The target is GLRX1 from Hepatospora eriocheir: MTDNKEKLEINNESIKDTLVYYKEKLFTKSNKCNTEYYDMIKLKYKDIPTTFIVSKEGCPYCTKTFIIMNSNGIKYKIYDKIKDKEFSDYVKNVTSHHTFPKIFLNKTFIGGHSELTNININDFIK

The starting antibody Fv, numbered sequentially along each of VH and VL, is: VH: EVKLQESGPSLVKPSQTLSLTCSVTGDPDTVHDWSWIRQFPGNRLEYMGFVVYNGNTLYNPSLKSRISITRDTSKNQYYLDLNSVTTEDTAVYYCANFNLEYWGQGTTVTVSS VL: DIELTQSPATLSVTPGNSVSISCRASQSLLSKNLRIQLFWYQQKSHESPRLLIKYGSTLESGIPSRFSGSGSGTDFTLSINSVETEDLAVYFCQQGRSLPFTFGGGTKLEIK

Backbone model:
Amino acid sequence: MTDNKEKLEINNESIKDTLVYYKEKLFTKSNKCNTEYYDMIKLKYKDIPTTFIVSKEGCPYCTKTFIIMNSNGIKYKIYDKIKDKEFSDYVKNVTSHHTFPKIFLNKTFIGGHSELTNININDFIK
Amino acid sequence: EVKLQESGPSLVKPSQTLSLTCSVTGDPDTVHDWSWIRQFPGNRLEYMGFVVYNGNTLYNPSLKSRISITRDTSKNQYYLDLNSVTTEDTAVYYCANFNLEYWGQGTTVTVSS
Amino acid sequence: DIELTQSPATLSVTPGNSVSISCRASQSLLSKNLRIQLFWYQQKSHESPRLLIKYGSTLESGIPSRFSGSGSGTDFTLSINSVETEDLAVYFCQQGRSLPFTFGGGTKLEIK
């Protein structure tokens, strides 16, 4: 059984400068391949929705993400790191995204909370 | 169809804790965050706070020291505790989803000795 | 806190006529990450509030098309075209832009 616990390398408070430096490179890469991640996950798991979040208990950025999605009237399913461990581990592996939340919006892998706050969310809602 | 029902005492004495329950049925996988709102005599509405899927809460700062919102997901129930009530807490109390699309019928709570 | 000021406090109207209710926010409700967080509710006597308009102008499912919302930034309007007797109610605006979320003081619509 693979240990999927992410180490404290991803400290939310200390990565703001890293995210500013990183946002154009990482987010641009994700955008070029974003729907391919959904298609890979769909091949292994049936009946997943096009909009979902992989989250964990007590996660502040997950909470902030839920508020953003709710406030925009976006319907989404939540998968949990623990309750949905096999799915969560697979999403981590195919996206190479090791932090929470992991956000799929209309088949597109957005990334995490930081990436969500940097998109025009109206382009993704209908 | 999502249905919400408030329950709890209709009369509470000053300085006691007001405790209410919101029971939810018919909710889909996509409705998972819940709010409490109250309406005072004279119709003024006040948003009290919410609880999200992962258990985190946010409260109206005017109530922060007195309010607690909790959940029991196995019962699909959400709870409001309001400590140290006064007659000014007399109101109709509503539970609703986060977006205030679905409201309970409301429960009238009178704070009186 | 963002204050919402509704006007008028009371409207009297003959059925068939049209009315407008104003809601003014003390701060802009615009945001790049959020749809406009301005909502309108109808509350009939002895009932819970009922959502009419979301995001400033989007009609909630099942609400008659004689209701409409408009406005931007700080100034918002609920319009009822050709009022019917069933529209007798108190109407509230609500902002969800920042905590604490707040409601307007209400506008009572009466039938002449």

All structures and outcomes here are predictions from a structural model, plausible but never measured.

Problem: What does VH Asp33→Glu + VH Tyr53→Glu + VH Leu58→Ala + VL Leu34→Asn do to the starting design, the first incumbent?

Solution: This design is expected to be a much weaker binder, so the incumbent stays. In the incumbent, VH Asp33 hydrogen-bonds to target Asn70 and Tyr76, while VH Tyr53 and VL Leu34 rest against target Ile78 and Ile68. Polar replacements may suit those isoleucines poorly, but the variant has no reliable placement to inspect.

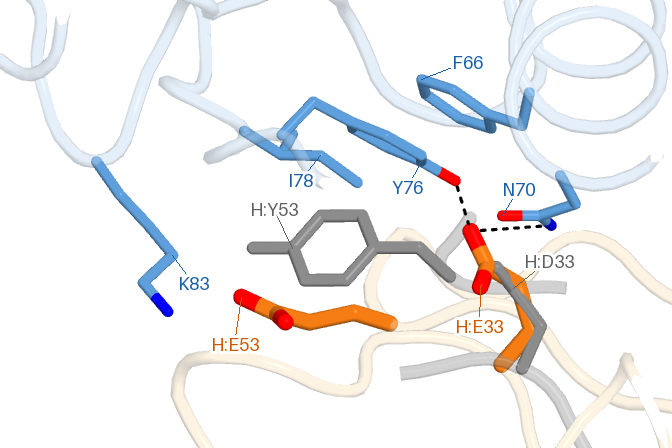
VH Asp33→Glu + VH Tyr53→Glu near target Asn70, Tyr76 and Ile78, with old side chains gray, new ones orange and target residues blue. In every panel, a dashed line is a polar contact in that particular model; the description keeps to bonds found in a majority of the models.

Problem: How does VH Phe98→Trp + VH Glu101→His, both in CDR-H3, compare with the incumbent?

Solution: The pair is predicted to diminish binding and is dropped. VH Trp98 covers target Ile67 and Asn70 as phenylalanine did, but VH His101 cannot keep glutamate's salt bridge to target Lys75. That loss plausibly contributes, as may a vanished hydrogen bond from VH Asn99 to the target Asn70 backbone.

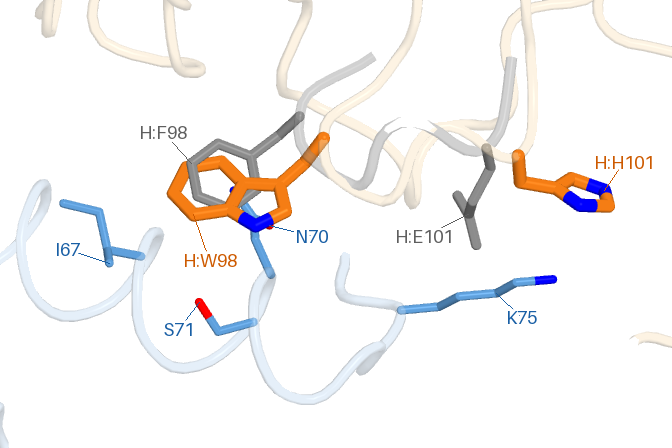
VH Phe98→Trp + VH Glu101→His beside target Ile67, Asn70 and Lys75.

Problem: What follows from VH His32→Arg + VH Phe50→Tyr + VL Arg35→Ile + VL Tyr55→Glu?

Solution: The set is computed to be strongly unfavorable, and the incumbent remains. Originally, VH His32 hydrogen-bonds to the target Tyr76 backbone, VH Phe50 leans on target Ile67, and VL Arg35 and Tyr55 both meet target Asn72. With no trustworthy complex predicted, the individual effects are unknown.

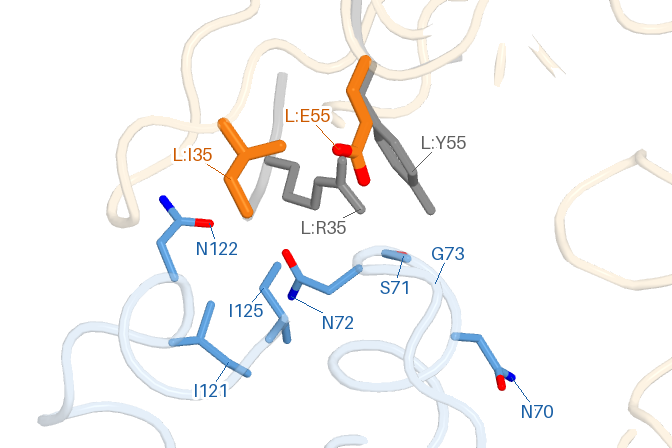
VL Tyr55→Glu + VL Arg35→Ile, overlaid on the incumbent's pose, near target Ser71, Asn72 and Ile125.

Problem: How does VH Tyr53→Arg + VH Leu58→Asn + VH Glu101→Lys + VL Arg35→Tyr fare?

Solution: Predicted binding diminishes sharply, and the edits are discarded. The model cannot settle on a pose. Lysine at VH 101 would probably repel target Lys75, glutamate's former partner, and arginine at VH 53 removes the ring lying against target Ile78.

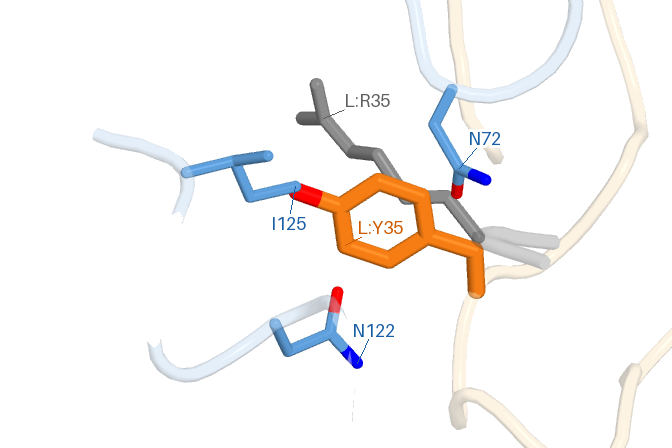
VL Arg35→Tyr, overlaid on the incumbent's pose, with target Asn72, Asn122 and Ile125.

Problem: What is the effect of VH His32→Met + VH Leu58→Val + VH Phe98→Asn + VL Arg35→Phe?

Solution: A far weaker binder is expected, leaving the incumbent in place. No dependable pose emerges. VH Leu58 only grazes target Ile67, so likelier causes are losing the VH Phe98 ring against that residue, the hydrogen-bonding side chain of VH His32, or VL Arg35 beside target Asn72 and Ile125.

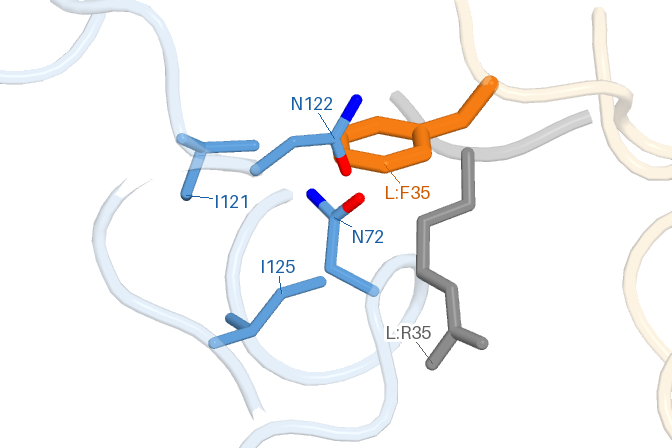
VL Arg35→Phe, overlaid on the incumbent's pose, with target Asn72, Ile121 and Ile125.

Problem: Where does VH Asp29→Ile + VH Asn99→Leu + VL Leu34→Phe + VL Tyr55→Gln rank against the incumbent?

Solution: It is computed to be highly unfavorable and is not kept. Leucine cannot supply the side-chain hydrogen bond from VH Asn99 to the target Asn70 backbone, and glutamine might not reach the target Ser71 and Gly73 backbone as VL Tyr55 does. The pose is too uncertain to check either idea.

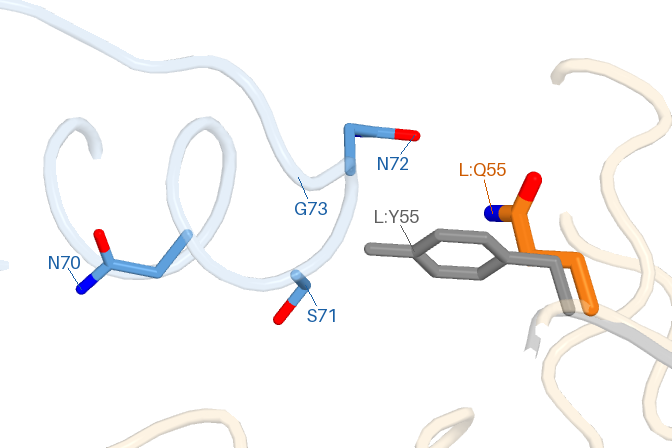
VL Tyr55→Gln, overlaid on the incumbent's pose, near target Ser71, Asn72 and Gly73.

Problem: What happens with VH Phe50→Asp + VH Phe98→Pro, in CDR-H2 and CDR-H3?

Solution: The result is expected to be a weaker binder, so the incumbent holds. Both phenylalanines lay against Ile67 on a target helix. VH Asp50 makes no lasting contact, and VH Pro98 only brushes target Asn70. VH Leu58 now meets target Ile67, apparently a poor substitute for the aromatic cover.

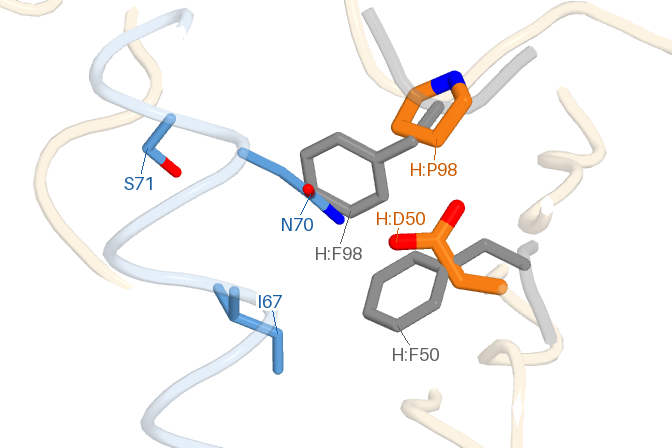
VH Phe98→Pro + VH Phe50→Asp around target Ile67, Asn70 and Ser71.

Problem: What comes of VH Asp33→Leu + VL Leu34→Phe, in CDR-H1 and CDR-L1?

Solution: The pair is predicted to boost binding greatly and becomes the incumbent. VH Leu33 trades aspartate's hydrogen bonds to target Asn70 and Tyr76 for packing against target Phe66, while VL Phe34 keeps leucine's contact with target Ile68. VH Tyr53 also gains hydrogen bonds to target Ser55 and Asp80. A nonpolar side chain may suit the Phe66 surface better than a charge that is costly to bury, although neither edit is tested alone.

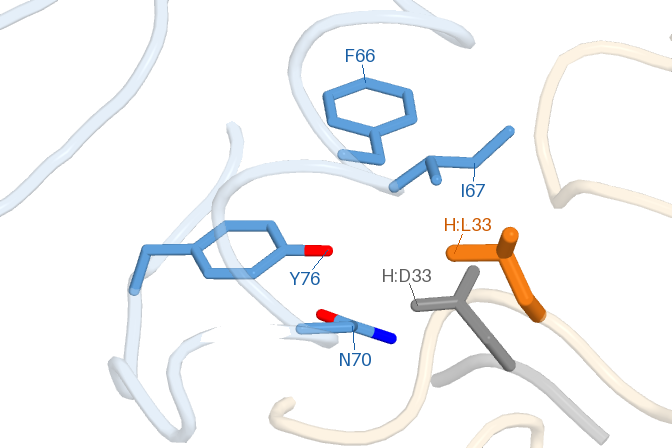
VH Asp33→Leu among target Phe66, Ile67, Asn70 and Tyr76.

Problem: How does the incumbent respond to VH Pro28→Ile + VH Asp29→Glu + VH Thr30→Tyr + VL Ser98→Asp?

Solution: These edits are computed to be favorable, and all carry forward. VH Glu29, longer than aspartate, turns a glancing contact into a salt bridge with target Lys77. VH Tyr30 lies along target Lys75, Tyr76 and Lys77, where threonine had no steady contact left. VL Asp98 pairs with target Lys23, while VH Ile28 stays clear. Added reach and complementary charge probably share the credit.

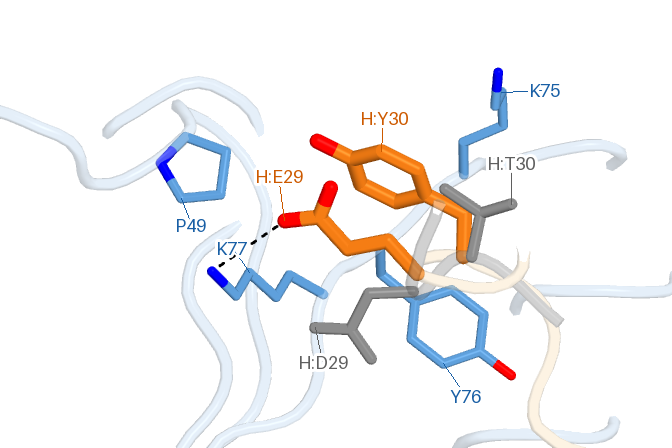
VH Thr30→Tyr + VH Asp29→Glu near target Lys75, Tyr76 and Lys77, with the old binder overlaid on the new pose.

Problem: What does VH Glu29→Leu + VL Tyr55→Lys change?

Solution: It is predicted to diminish binding and is set aside. VH Leu29 still touches target Lys77 but forfeits the salt bridge. VL Lys55 hydrogen-bonds to the target Ser71 backbone, which tyrosine by now only skimmed. The lost charge pair may outweigh that gain, and VH Asn99 also loses a hydrogen bond to target Asn70.

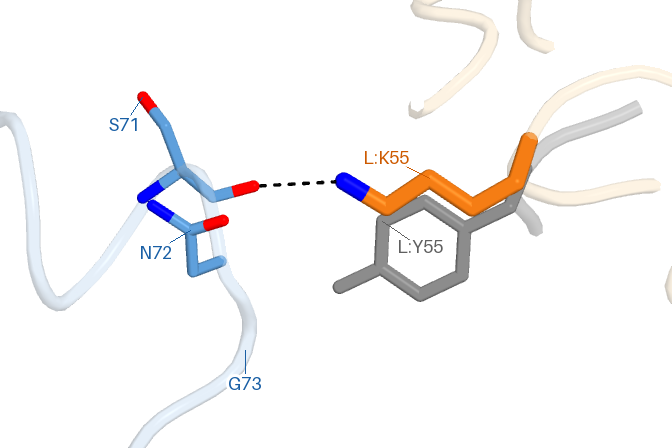
VL Tyr55→Lys beside target Ser71, Asn72 and Gly73.

Problem: How does the design carrying VH Tyr53→Arg + VH Phe98→Leu perform?

Solution: It is expected to be a much weaker binder, and the incumbent stands. VH Leu98 preserves the contacts with target Ile67 and Asn70. VH Arg53, however, replaces neither tyrosine's hydrogen bonds to target Ser55 and Asp80 nor its packing on Phe66 and Ile78, making it the likelier cause. The binder shifts, and VH Glu29 and Tyr30 lose target Lys77.

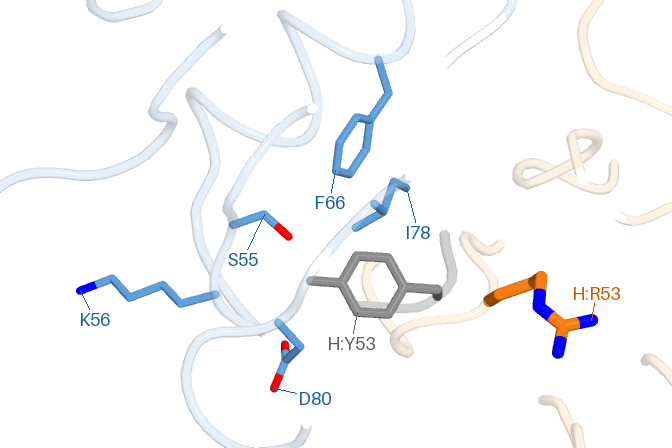
VH Tyr53→Arg near target Ser55, Phe66, Ile78 and Asp80.

Problem: What is the outcome of VH Val31→Leu + VH Val52→Ala + VH Leu100→Phe + VL Tyr55→Gly?

Solution: The set is predicted to boost binding, giving a new incumbent. VH Ala52 keeps target Phe66 but releases Thr63, and VH Leu31, VH Phe100 and VL Gly55 make no stable target contact. VH Asn56 gains a hydrogen bond to the target Cys59 backbone, and VL Asn33 gains one to target Asn72. Smaller side chains may let the loops settle, but these bonds also appeared in the design with VL Lys55, so they do not fully explain the gain.

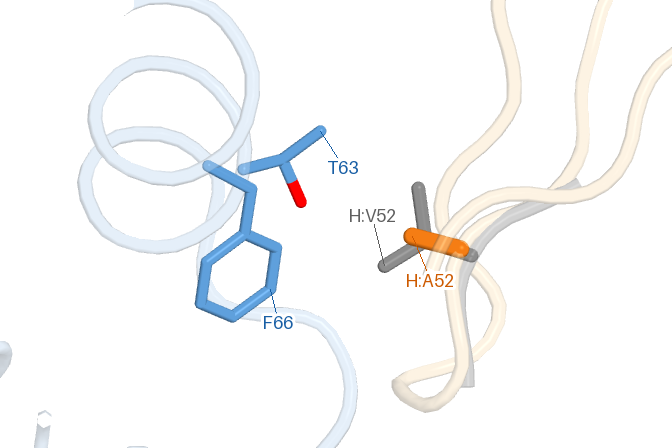
VH Val52→Ala next to target Thr63 and Phe66.

Problem: What results from VH His32→Arg + VH Tyr53→Phe?

Solution: The combination is computed to be very unfavorable and is rejected. Both new side chains still pack against the target, but VH Arg32 lacks histidine's hydrogen bond to the target Tyr76 backbone, and VH Phe53 has no hydroxyl for target Ser55 and Asp80. The binder moves, pulling VH Leu33 and Ala52 off target Phe66, which suggests that these polar contacts help position it.

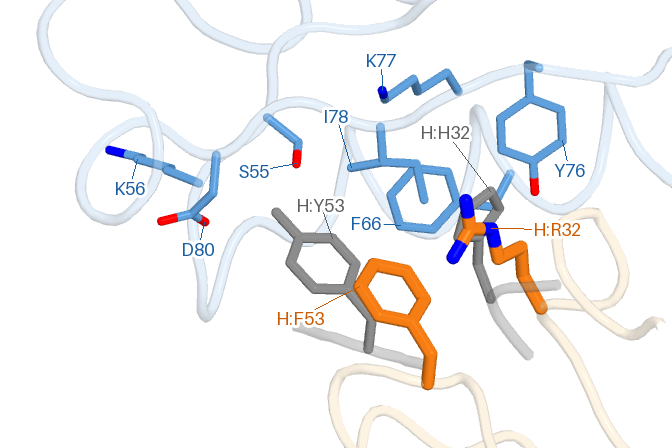
VH Tyr53→Phe + VH His32→Arg with target Ser55, Tyr76, Ile78 and Asp80.

Problem: How does VH Tyr30→Thr + VH Ala52→Val + VL Leu30→Asn + VL Gly55→Tyr compare?

Solution: Expected binding is far weaker, so the incumbent is retained. VH Thr30 reaches target Lys75 but not Tyr76 or Lys77, VH Val52 still meets target Phe66, and VL Asn30 stays off the target. VL Tyr55 regains hydrogen bonds to the target Ser71 and Gly73 backbone, but VL Asn33 loses target Asn72 and VH Asn54 loses its bond to target Cys59. Reduced coverage at VH 30 is one plausible contributor.

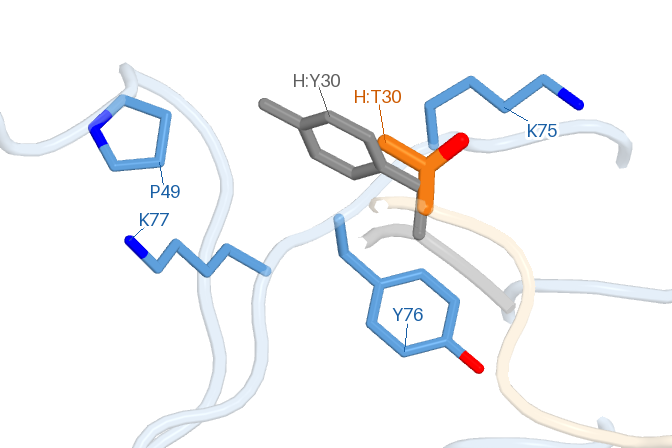
VH Tyr30→Thr beside target Lys75, Tyr76 and Lys77.

Problem: What does VH Tyr30→His + VH Asn54→Ser + VH Phe98→Gln + VL Arg35→His do?

Solution: It is predicted to diminish binding severely and is not adopted. In the incumbent, VH Asn54 hydrogen-bonds to target Gly58, Cys59 and Thr63, and VL Arg35 to target Asn72 and Asn122. Shorter side chains may not span these gaps, and the packing of VH Tyr30 and Phe98 is also at risk. No credible pose is available to separate the effects.

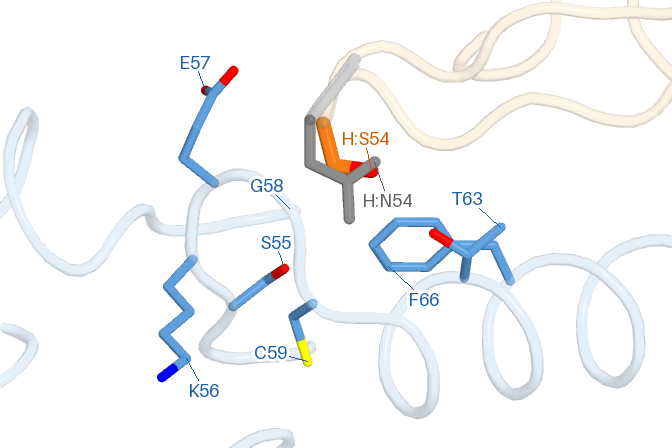
VH Asn54→Ser, overlaid on the incumbent's pose, near target Glu57, Gly58, Cys59 and Thr63.

The best design overall is the one that introduced VH Ala52. It has a confidently modelled interface and is expected to be a much stronger binder than the start: VH: EVKLQESGPSLVKPSQTLSLTCSVTGDIEYLHLWSWIRQFPGNRLEYMGFVAYNGNTLYNPSLKSRISITRDTSKNQYYLDLNSVTTEDTAVYYCANFNFEYWGQGTTVTVSS VL: DIELTQSPATLSVTPGNSVSISCRASQSLLSKNFRIQLFWYQQKSHESPRLLIKGGSTLESGIPSRFSGSGSGTDFTLSINSVETEDLAVYFCQQGRDLPFTFGGGTKLEIK

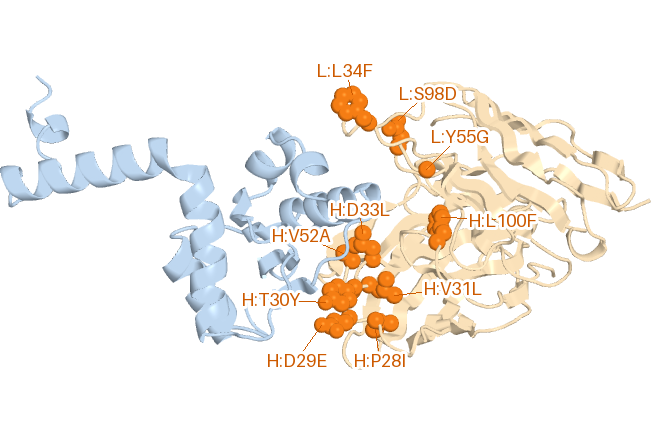
The whole final complex, with the target pale blue, the binder pale orange and side chains that differ from the start as orange spheres.

The predictions favor nonpolar cover for target Phe66 and Ile67: leucine at VH 33, alanine at VH 52, and phenylalanine at VH 50 and 98. Around it, they favor side chains that both pack and hydrogen-bond, notably VH Tyr53 at target Ser55, Ile78 and Asp80, and VH His32 at target Tyr76, with VH Tyr30 lying along target residues 75–77. VH Asn54 and Asn56 hold the target Cys59 backbone and Thr63, VH Asn99 meets target Asn70, and VL Asn33 and Arg35 engage target Asn72 and Asn122.

Acidic side chains appear to suit the target's lysines, especially VH Glu101 opposite Lys75. The salt bridges of VH Glu29 and VL Asp98 are less certain, as they are not among the final model's main contacts. The predictions disfavor designs that put a charge at VH 33 or 50, remove the acid at VH 101, or replace VH His32, Tyr53, Phe98 or VL Arg35, though every such edit is tested only alongside others.